# Fitting a minibinder to a bacterial aspartyl protease

The surface that the binder covers on this bacterial aspartyl protease is a patchwork of strands and loops, with hydrophobic side chains lying among charged, mostly acidic ones.

Target sequence: MGTFFVEALLAAPERPERRQPIELLVDSGSTYTWVGAALLRALSVAPTERRRVVTIDGQVAERDAAEVLITLDGRTLHTVCLFGDAGDLDVLGAYTLEGFGLAVDPVQRKLIPALQYGAATA

Starting binder, 91 residues: MSVQDSPDYRFLVEFERSPDGSGYLRFLRHVLRRDGSPAFMSEADGEAIKAVARDTIREFGDVRTEAEAEAFKATYFRRLRELMEERRRAQ

Predicted structure:
Amino acid sequence: MGTFFVEALLAAPERPERRQPIELLVDSGSTYTWVGAALLRALSVAPTERRRVVTIDGQVAERDAAEVLITLDGRTLHTVCLFGDAGDLDVLGAYTLEGFGLAVDPVQRKLIPALQYGAATA
Amino acid sequence: MSVQDSPDYRFLVEFERSPDGSGYLRFLRHVLRRDGSPAFMSEADGEAIKAVARDTIREFGDVRTEAEAEAFKATYFRRLRELMEERRRAQ
């Protein structure tokens, strides 16, 4: 997968009309979307839980989490977002990509519709 | 000023191979002290660090080989060291 940014709009679920532009680094290797805590705080997004994540170097970290609204290409969905520390990049993670039904095109460095199978596994 | 001890921090970037034999850079989202403990930094320092990452990613574009990844990491880490030294002098 190629390394590239996408532009999105970020909002608190309680104030969906207050949308803040954000550049997100596309990283399907990250389970969750991450946004710097300062921006989330400015949007009045309060943490509702904590999550434990394993970093690529094998260490365990705890981060605050909350639901946010993300708008990509005119579509808006709720997604879980982790609060990033200062210096952490803002990242569009696999959970959010799957929710949008999107895959990464690493050649064209853009998001494209993913094939979705509707058959239940019994 | 949480990032005053720059030699004590780690910035982690990994070159990850894709199933088709190419690769790409993956960025870790945390800054750690060398002992593995969480690093603390101001929001202004954090935004400066993020800008270095964004600028370097855009300048290099597609990083698809291990040689390109090494060149990227050399440039990125040099810029981070320079940023941290500049901030130490400003104190």

The site includes the target's N-terminus, its strand residues F5, E23, L25 and R109, and its loops around D27, I56, G87 and P106. Every structure and every effect on binding described here comes from computation, not from experiment. All edits are to the binder, and each variant is made from and compared with the working design, the best so far.

## 1. F27->Q + R29->Q

Does F27->Q + R29->Q favour binding or disfavour it?

Result: The pair is predicted to disfavour it. In binder strand 3, F27 rests against target L89, and R29 against target W34 and D88. Glutamine may serve these hydrophobic neighbours poorly, but the variant has no reliable pose, and neither edit can be blamed alone.

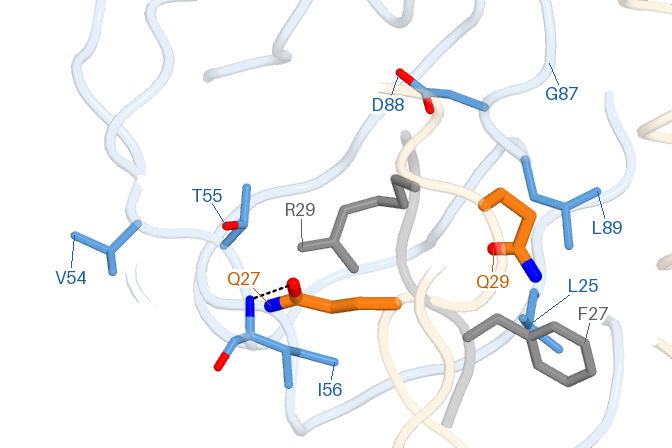
F27->Q + R29->Q near target I56, D88 and L89, with old side chains gray, new ones orange and target residues blue. Here and below, any dashes link polar atoms that lie close in one sampled model; the text goes by what most predictions agree on, which may be fewer bonds.

## 2. Y24->F

With Y24->F, is binding to the target tightened or loosened?

Result: Greatly loosened, by the look of the model. The binder's loop residue Y24 lies against target M1 and G2. Phenylalanine lacks only the hydroxyl, which suggests that this polar group matters, though the variant's placement is too uncertain to show how.

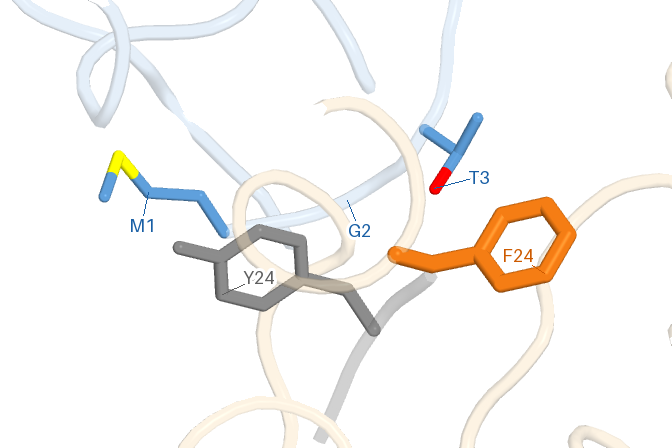
Y24->F, laid onto the earlier design's pose, beside target M1, G2 and T3.

## 3. F27->L

What is the consequence of F27->L for target engagement?

Result: Weaker engagement is predicted. Leucine in strand 3 reaches target L89 just as phenylalanine does, so the contacts do not explain the loss. The larger ring may support the strand better.

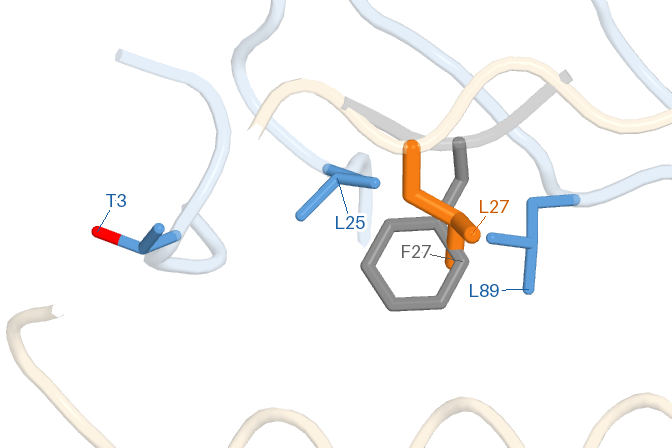
F27->L with target T3, L25 and L89.

## 4. Y24->F + D62->G

Can you tell whether Y24->F + D62->G improves or worsens binding?

Result: It sharply worsens predicted binding, leaving no dependable pose. In the working design's loops, Y24 meets target M1 and G2, and D62 meets target R109. Glycine removes an acid beside that arginine, but Y24->F is very damaging alone, so the effect of D62->G is unknown.

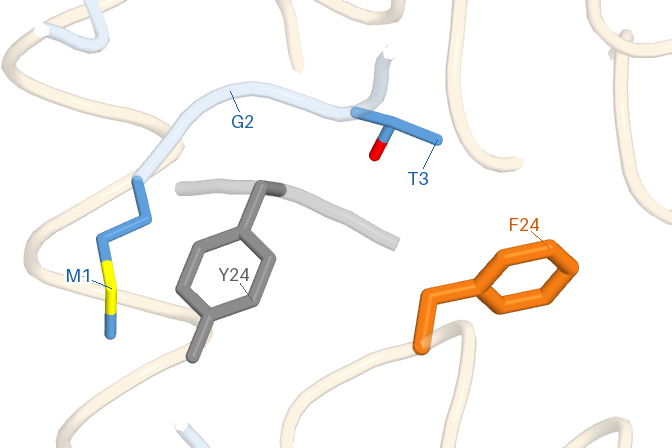
Y24->F, overlaid on the earlier design's pose, with target M1, G2 and T3.

## 5. S18->F

Does S18->F favour binding or disfavour it?

Result: Neither, the prediction suggests, and the edit is not kept. Serine and phenylalanine both merely graze target M1 from a binder loop, so the ring apparently finds little to cover. Hydrogen bonds appear from binder H30 to target R63 and from binder R64 to the backbone of target P106, without net benefit.

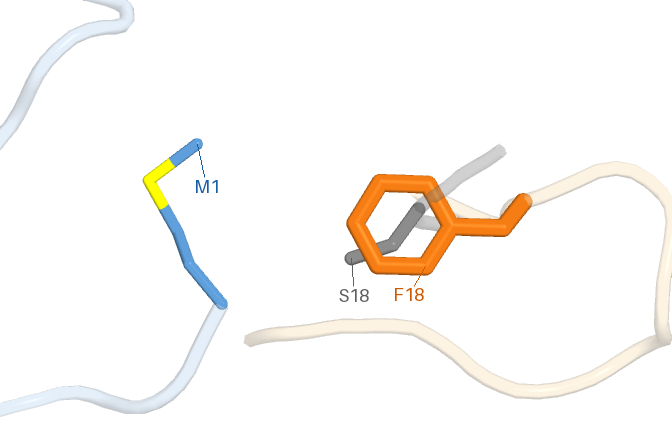
S18->F beside target M1.

## 6. G46->L

With G46->L, is binding tightened or loosened?

Result: Much loosened, going by the model. G46, in binder helix 1, only skims target A86 and G87. Leucine may be too bulky for the space between helix and loop, although no trustworthy pose confirms a clash.

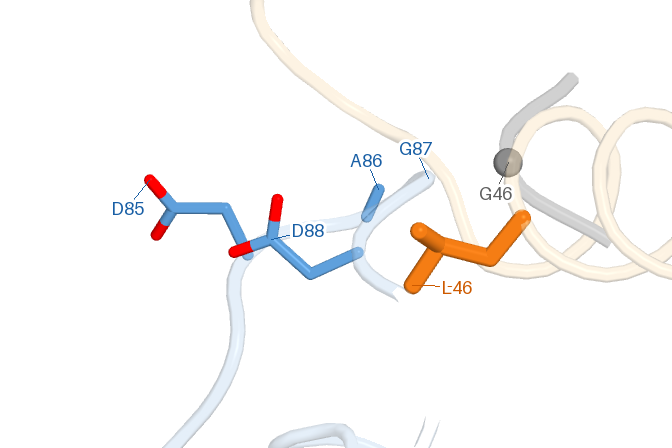
G46->L, laid onto the earlier design's pose, facing target D85, A86, G87 and D88.

## 7. L12->H + E14->F

What would you predict for target engagement after L12->H + E14->F?

Result: Weaker engagement is expected. In binder strand 2, L12 sits against target D57, which histidine hardly reaches, while F14 keeps the contact that E14 makes with target I56. Farther off, binder E43 loses its contact with target A38 and its salt bridge to target R41. Either edit could be responsible.

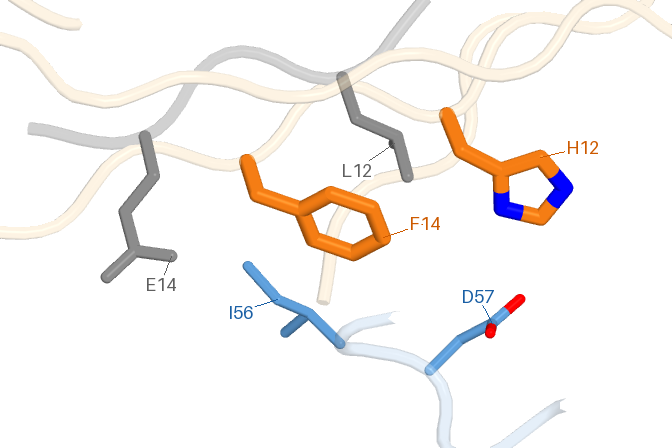
L12->H + E14->F beside target I56 and D57.

## 8. Y24->P + G46->L

Can you tell whether Y24->P + G46->L improves or worsens binding?

Result: It greatly worsens modelled binding, and the binder cannot be placed with confidence. Proline removes the aromatic ring beside target M1 and G2, while leucine again adds bulk facing target A86 and G87. Since G46->L alone is very costly, proline's share is unclear.

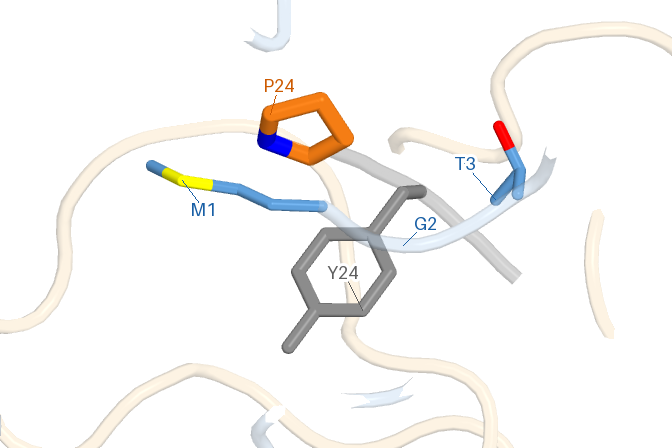
Y24->P near target M1, G2 and T3.

## 9. E14->R

Does E14->R favour binding or disfavour it?

Result: It favours predicted binding, and this variant becomes the working design. Arginine in strand 2 actually touches target I56 less than glutamate does. Elsewhere, binder H30 gains contact with target I56 and binder R58 with target F5, while binder F27 leaves target L89. A positive charge may suit the neighbourhood of target D57 better than a negative one, though no salt bridge appears there.

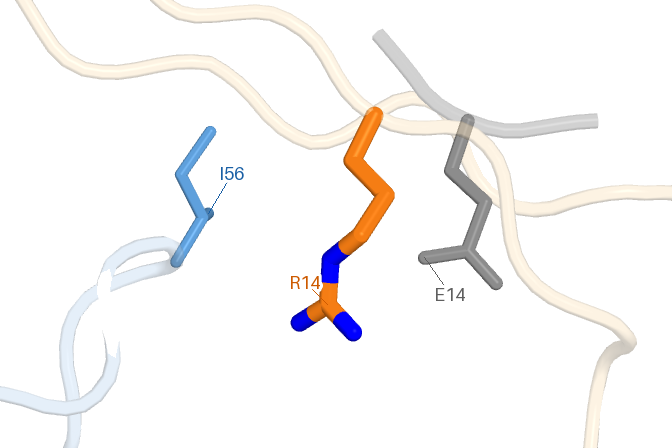
E14->R next to target I56.

## 10. V13->A

With V13->A, is binding tightened or loosened?

Result: Severely loosened, according to the prediction. V13 in strand 2 only brushes target I56, and alanine has no consistent target contact. Binder R26 also loses its hydrogen bond to the backbone of target G29. Valine favours strand structure more than alanine does, so it may help hold other interface residues in position.

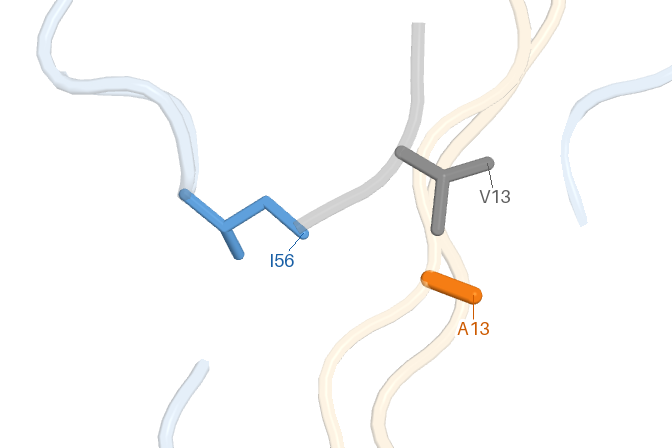
V13->A near target I56.

## 11. M41->I + K50->M

What is the consequence of M41->I + K50->M for target engagement?

Result: Far weaker engagement is predicted. The binder's loop residue M41 touches target A86, while K50 in helix 1 lies along target G87 and L89 and forms a salt bridge with target D90. Methionine cannot make that bridge, and branched isoleucine may fit differently. With the edits made together and the new pose uncertain, the causes cannot be separated.

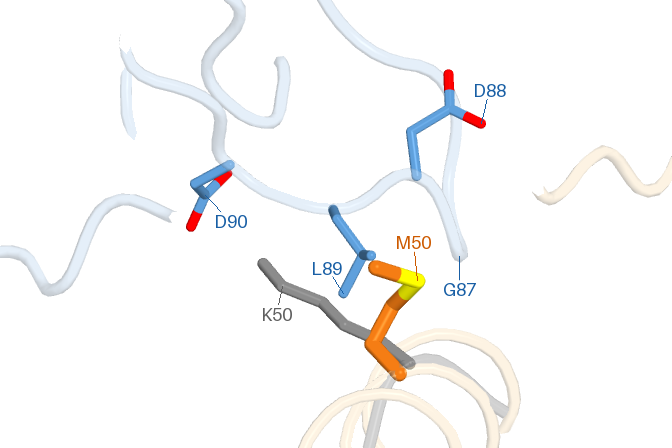
K50->M, laid onto the earlier design's pose, with target G87, D88, L89 and D90.

## 12. R26->V

Can you tell whether R26->V improves or worsens binding?

Result: It worsens computed binding. From strand 3, R26 forms a salt bridge with target D27, rests on target G29 and hydrogen-bonds to its backbone. Short, uncharged valine does none of this and just grazes target T3. Binder Y24 also loses contact with target M1, and binder L25 its backbone hydrogen bond to that residue.

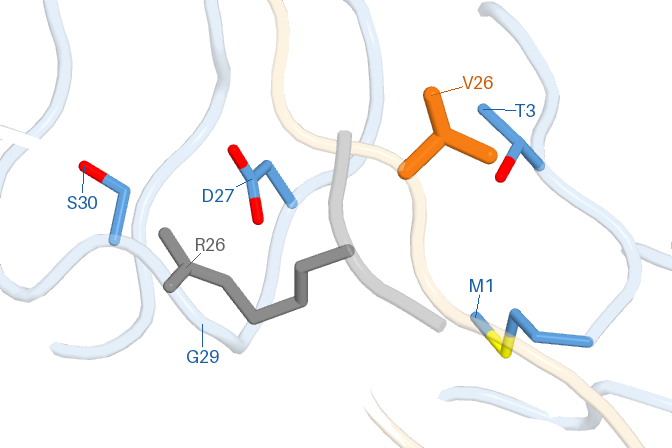
R26->V with target M1, T3, D27 and G29.

## 13. S22->F

Does S22->F favour binding or disfavour it?

Result: It disfavours it in the model. The binder's loop residue S22 touches target P106, and phenylalanine reaches target V107 as well. Binder R26 gains packing against target D27, but the backbone hydrogen bond between binder L25 and target M1 disappears. The ring may win its extra contact by displacing the neighbouring strand.

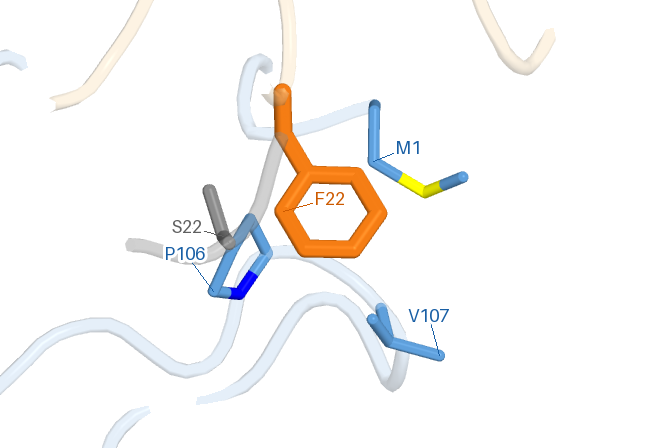
S22->F, with the old binder laid onto the new pose, near target M1, P106 and V107.

## 14. R26->L

With R26->L, is binding tightened or loosened?

Result: Loosened, by the look of the prediction. Leucine makes a backbone hydrogen bond to target T3 but gives up arginine's links to target D27 and G29. Binder F27 and R29 gain contact with target G29 and W34 respectively, while binder L25, L28 and K50 lose their respective links to target M1, I56 and D90. As with valine, a hydrophobic side chain seems a poor substitute at this polar site.

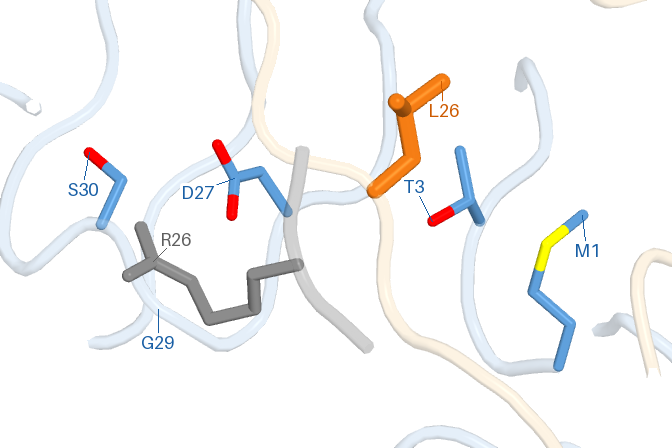
R26->L with target M1, T3, D27 and G29.

## 15. G46->A

What would you predict for target engagement after G46->A?

Result: Stronger engagement is expected, and the edit joins E14->R in the working design. Like glycine, alanine only skims target A86 and G87. Binder H30 moves from target T55 and I56 to touch target D85 and hydrogen-bond with target D88. Binder R14 gains a hydrogen bond to the backbone of target I56, while binder L12 leaves target D57. A methyl group may steady helix 1 while fitting where leucine cannot.

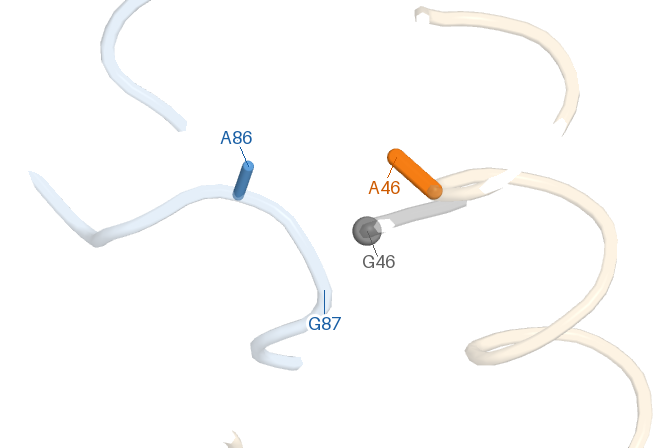
G46->A facing target A86 and G87.

## 16. L25->F + L32->Q

Can you tell whether L25->F + L32->Q improves or worsens binding?

Result: It improves predicted binding, and both edits are carried forward. Neither of these strand 3 leucines contacts the target consistently; afterwards, F25 brushes target T3 and Q32 still has no steady partner. Binder V31 gains a backbone hydrogen bond to target D88, while binder Y24 and R29 lose hydrogen bonds to the target backbone at P106 and G87 respectively. The gain may come from the strand settling differently, and neither edit can be credited alone.

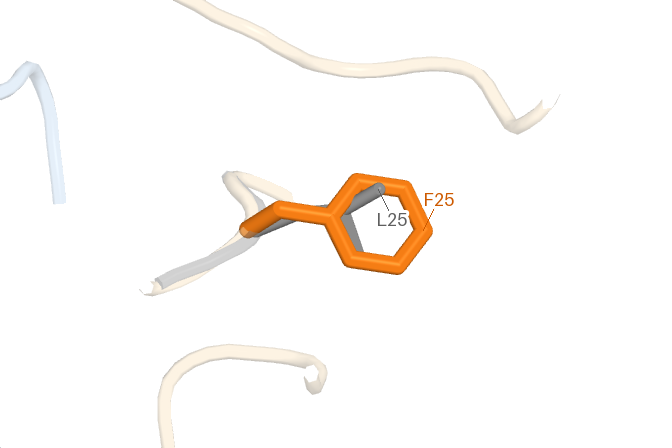
L25->F, with no target residue close enough to be drawn.

## 17. L28->I

Does L28->I favour binding or disfavour it?

Result: Neither, it seems from the model, so the working design keeps leucine. Both side chains reach from strand 3 to target I56, suggesting that this hydrophobic contact tolerates a change in branching.

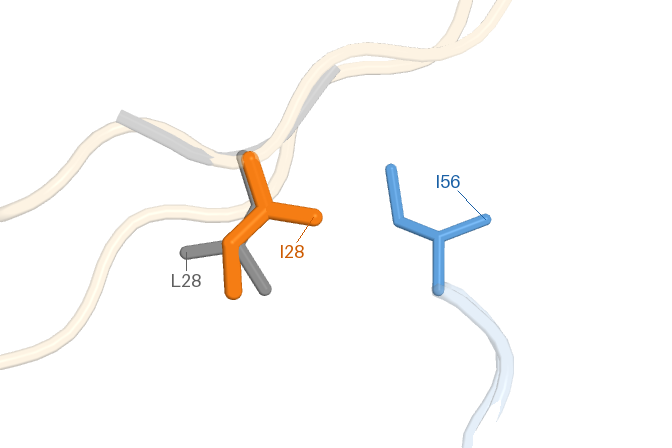
L28->I beside target I56.

## The final design

The best design overall is variant 16, carrying E14->R + L25->F + L32->Q + G46->A. It is predicted to bind far better than the starting binder, and its interface is modelled with confidence.

Final sequence: MSVQDSPDYRFLVRFERSPDGSGYFRFLRHVQRRDGSPAFMSEADAEAIKAVARDTIREFGDVRTEAEAEAFKATYFRRLRELMEERRRAQ

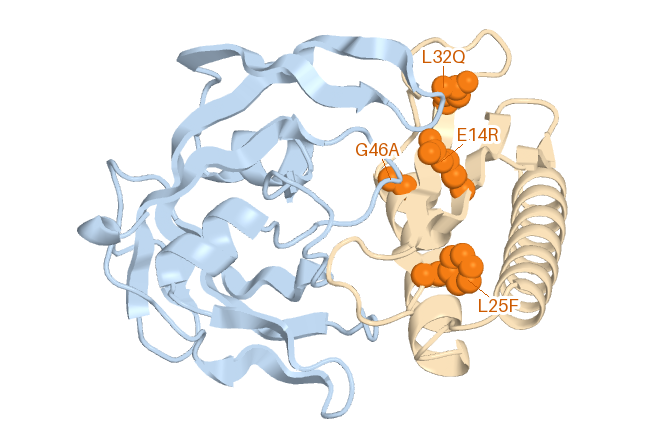
The final complex, with the target pale blue, the binder pale orange and side chains that differ from the start as orange spheres.

## What this target wants from a binder

The predictions favour arginine at binder position 26, where a long, positive side chain can reach target D27 and G29, and tyrosine at 24, against target M1 and P106. Around target I56, they favour arginine over glutamate at binder position 14 and accept leucine or isoleucine at 28. Binder V13 and F27 also seem worth keeping, perhaps as structural support.

Along the target loop from D85 to L89, the favoured design has a small alanine at 46, hydrogen bonds from H30 and the V31 backbone, and packing from M41 and K50. Binder F25 and Q32 are supported only as a pair. Binder I57 covers target T3, F5 and L25, binder R54 and R58 form salt bridges with target E23, and binder D62 with target R109, though no variant isolates these positions.

The predictions argue against removing the hydroxyl of binder Y24, making position 26 hydrophobic, shrinking 13 or 27, and adding a bulky side chain at 22 or 46. They favour keeping the polar links intact and matching each side chain to the space available.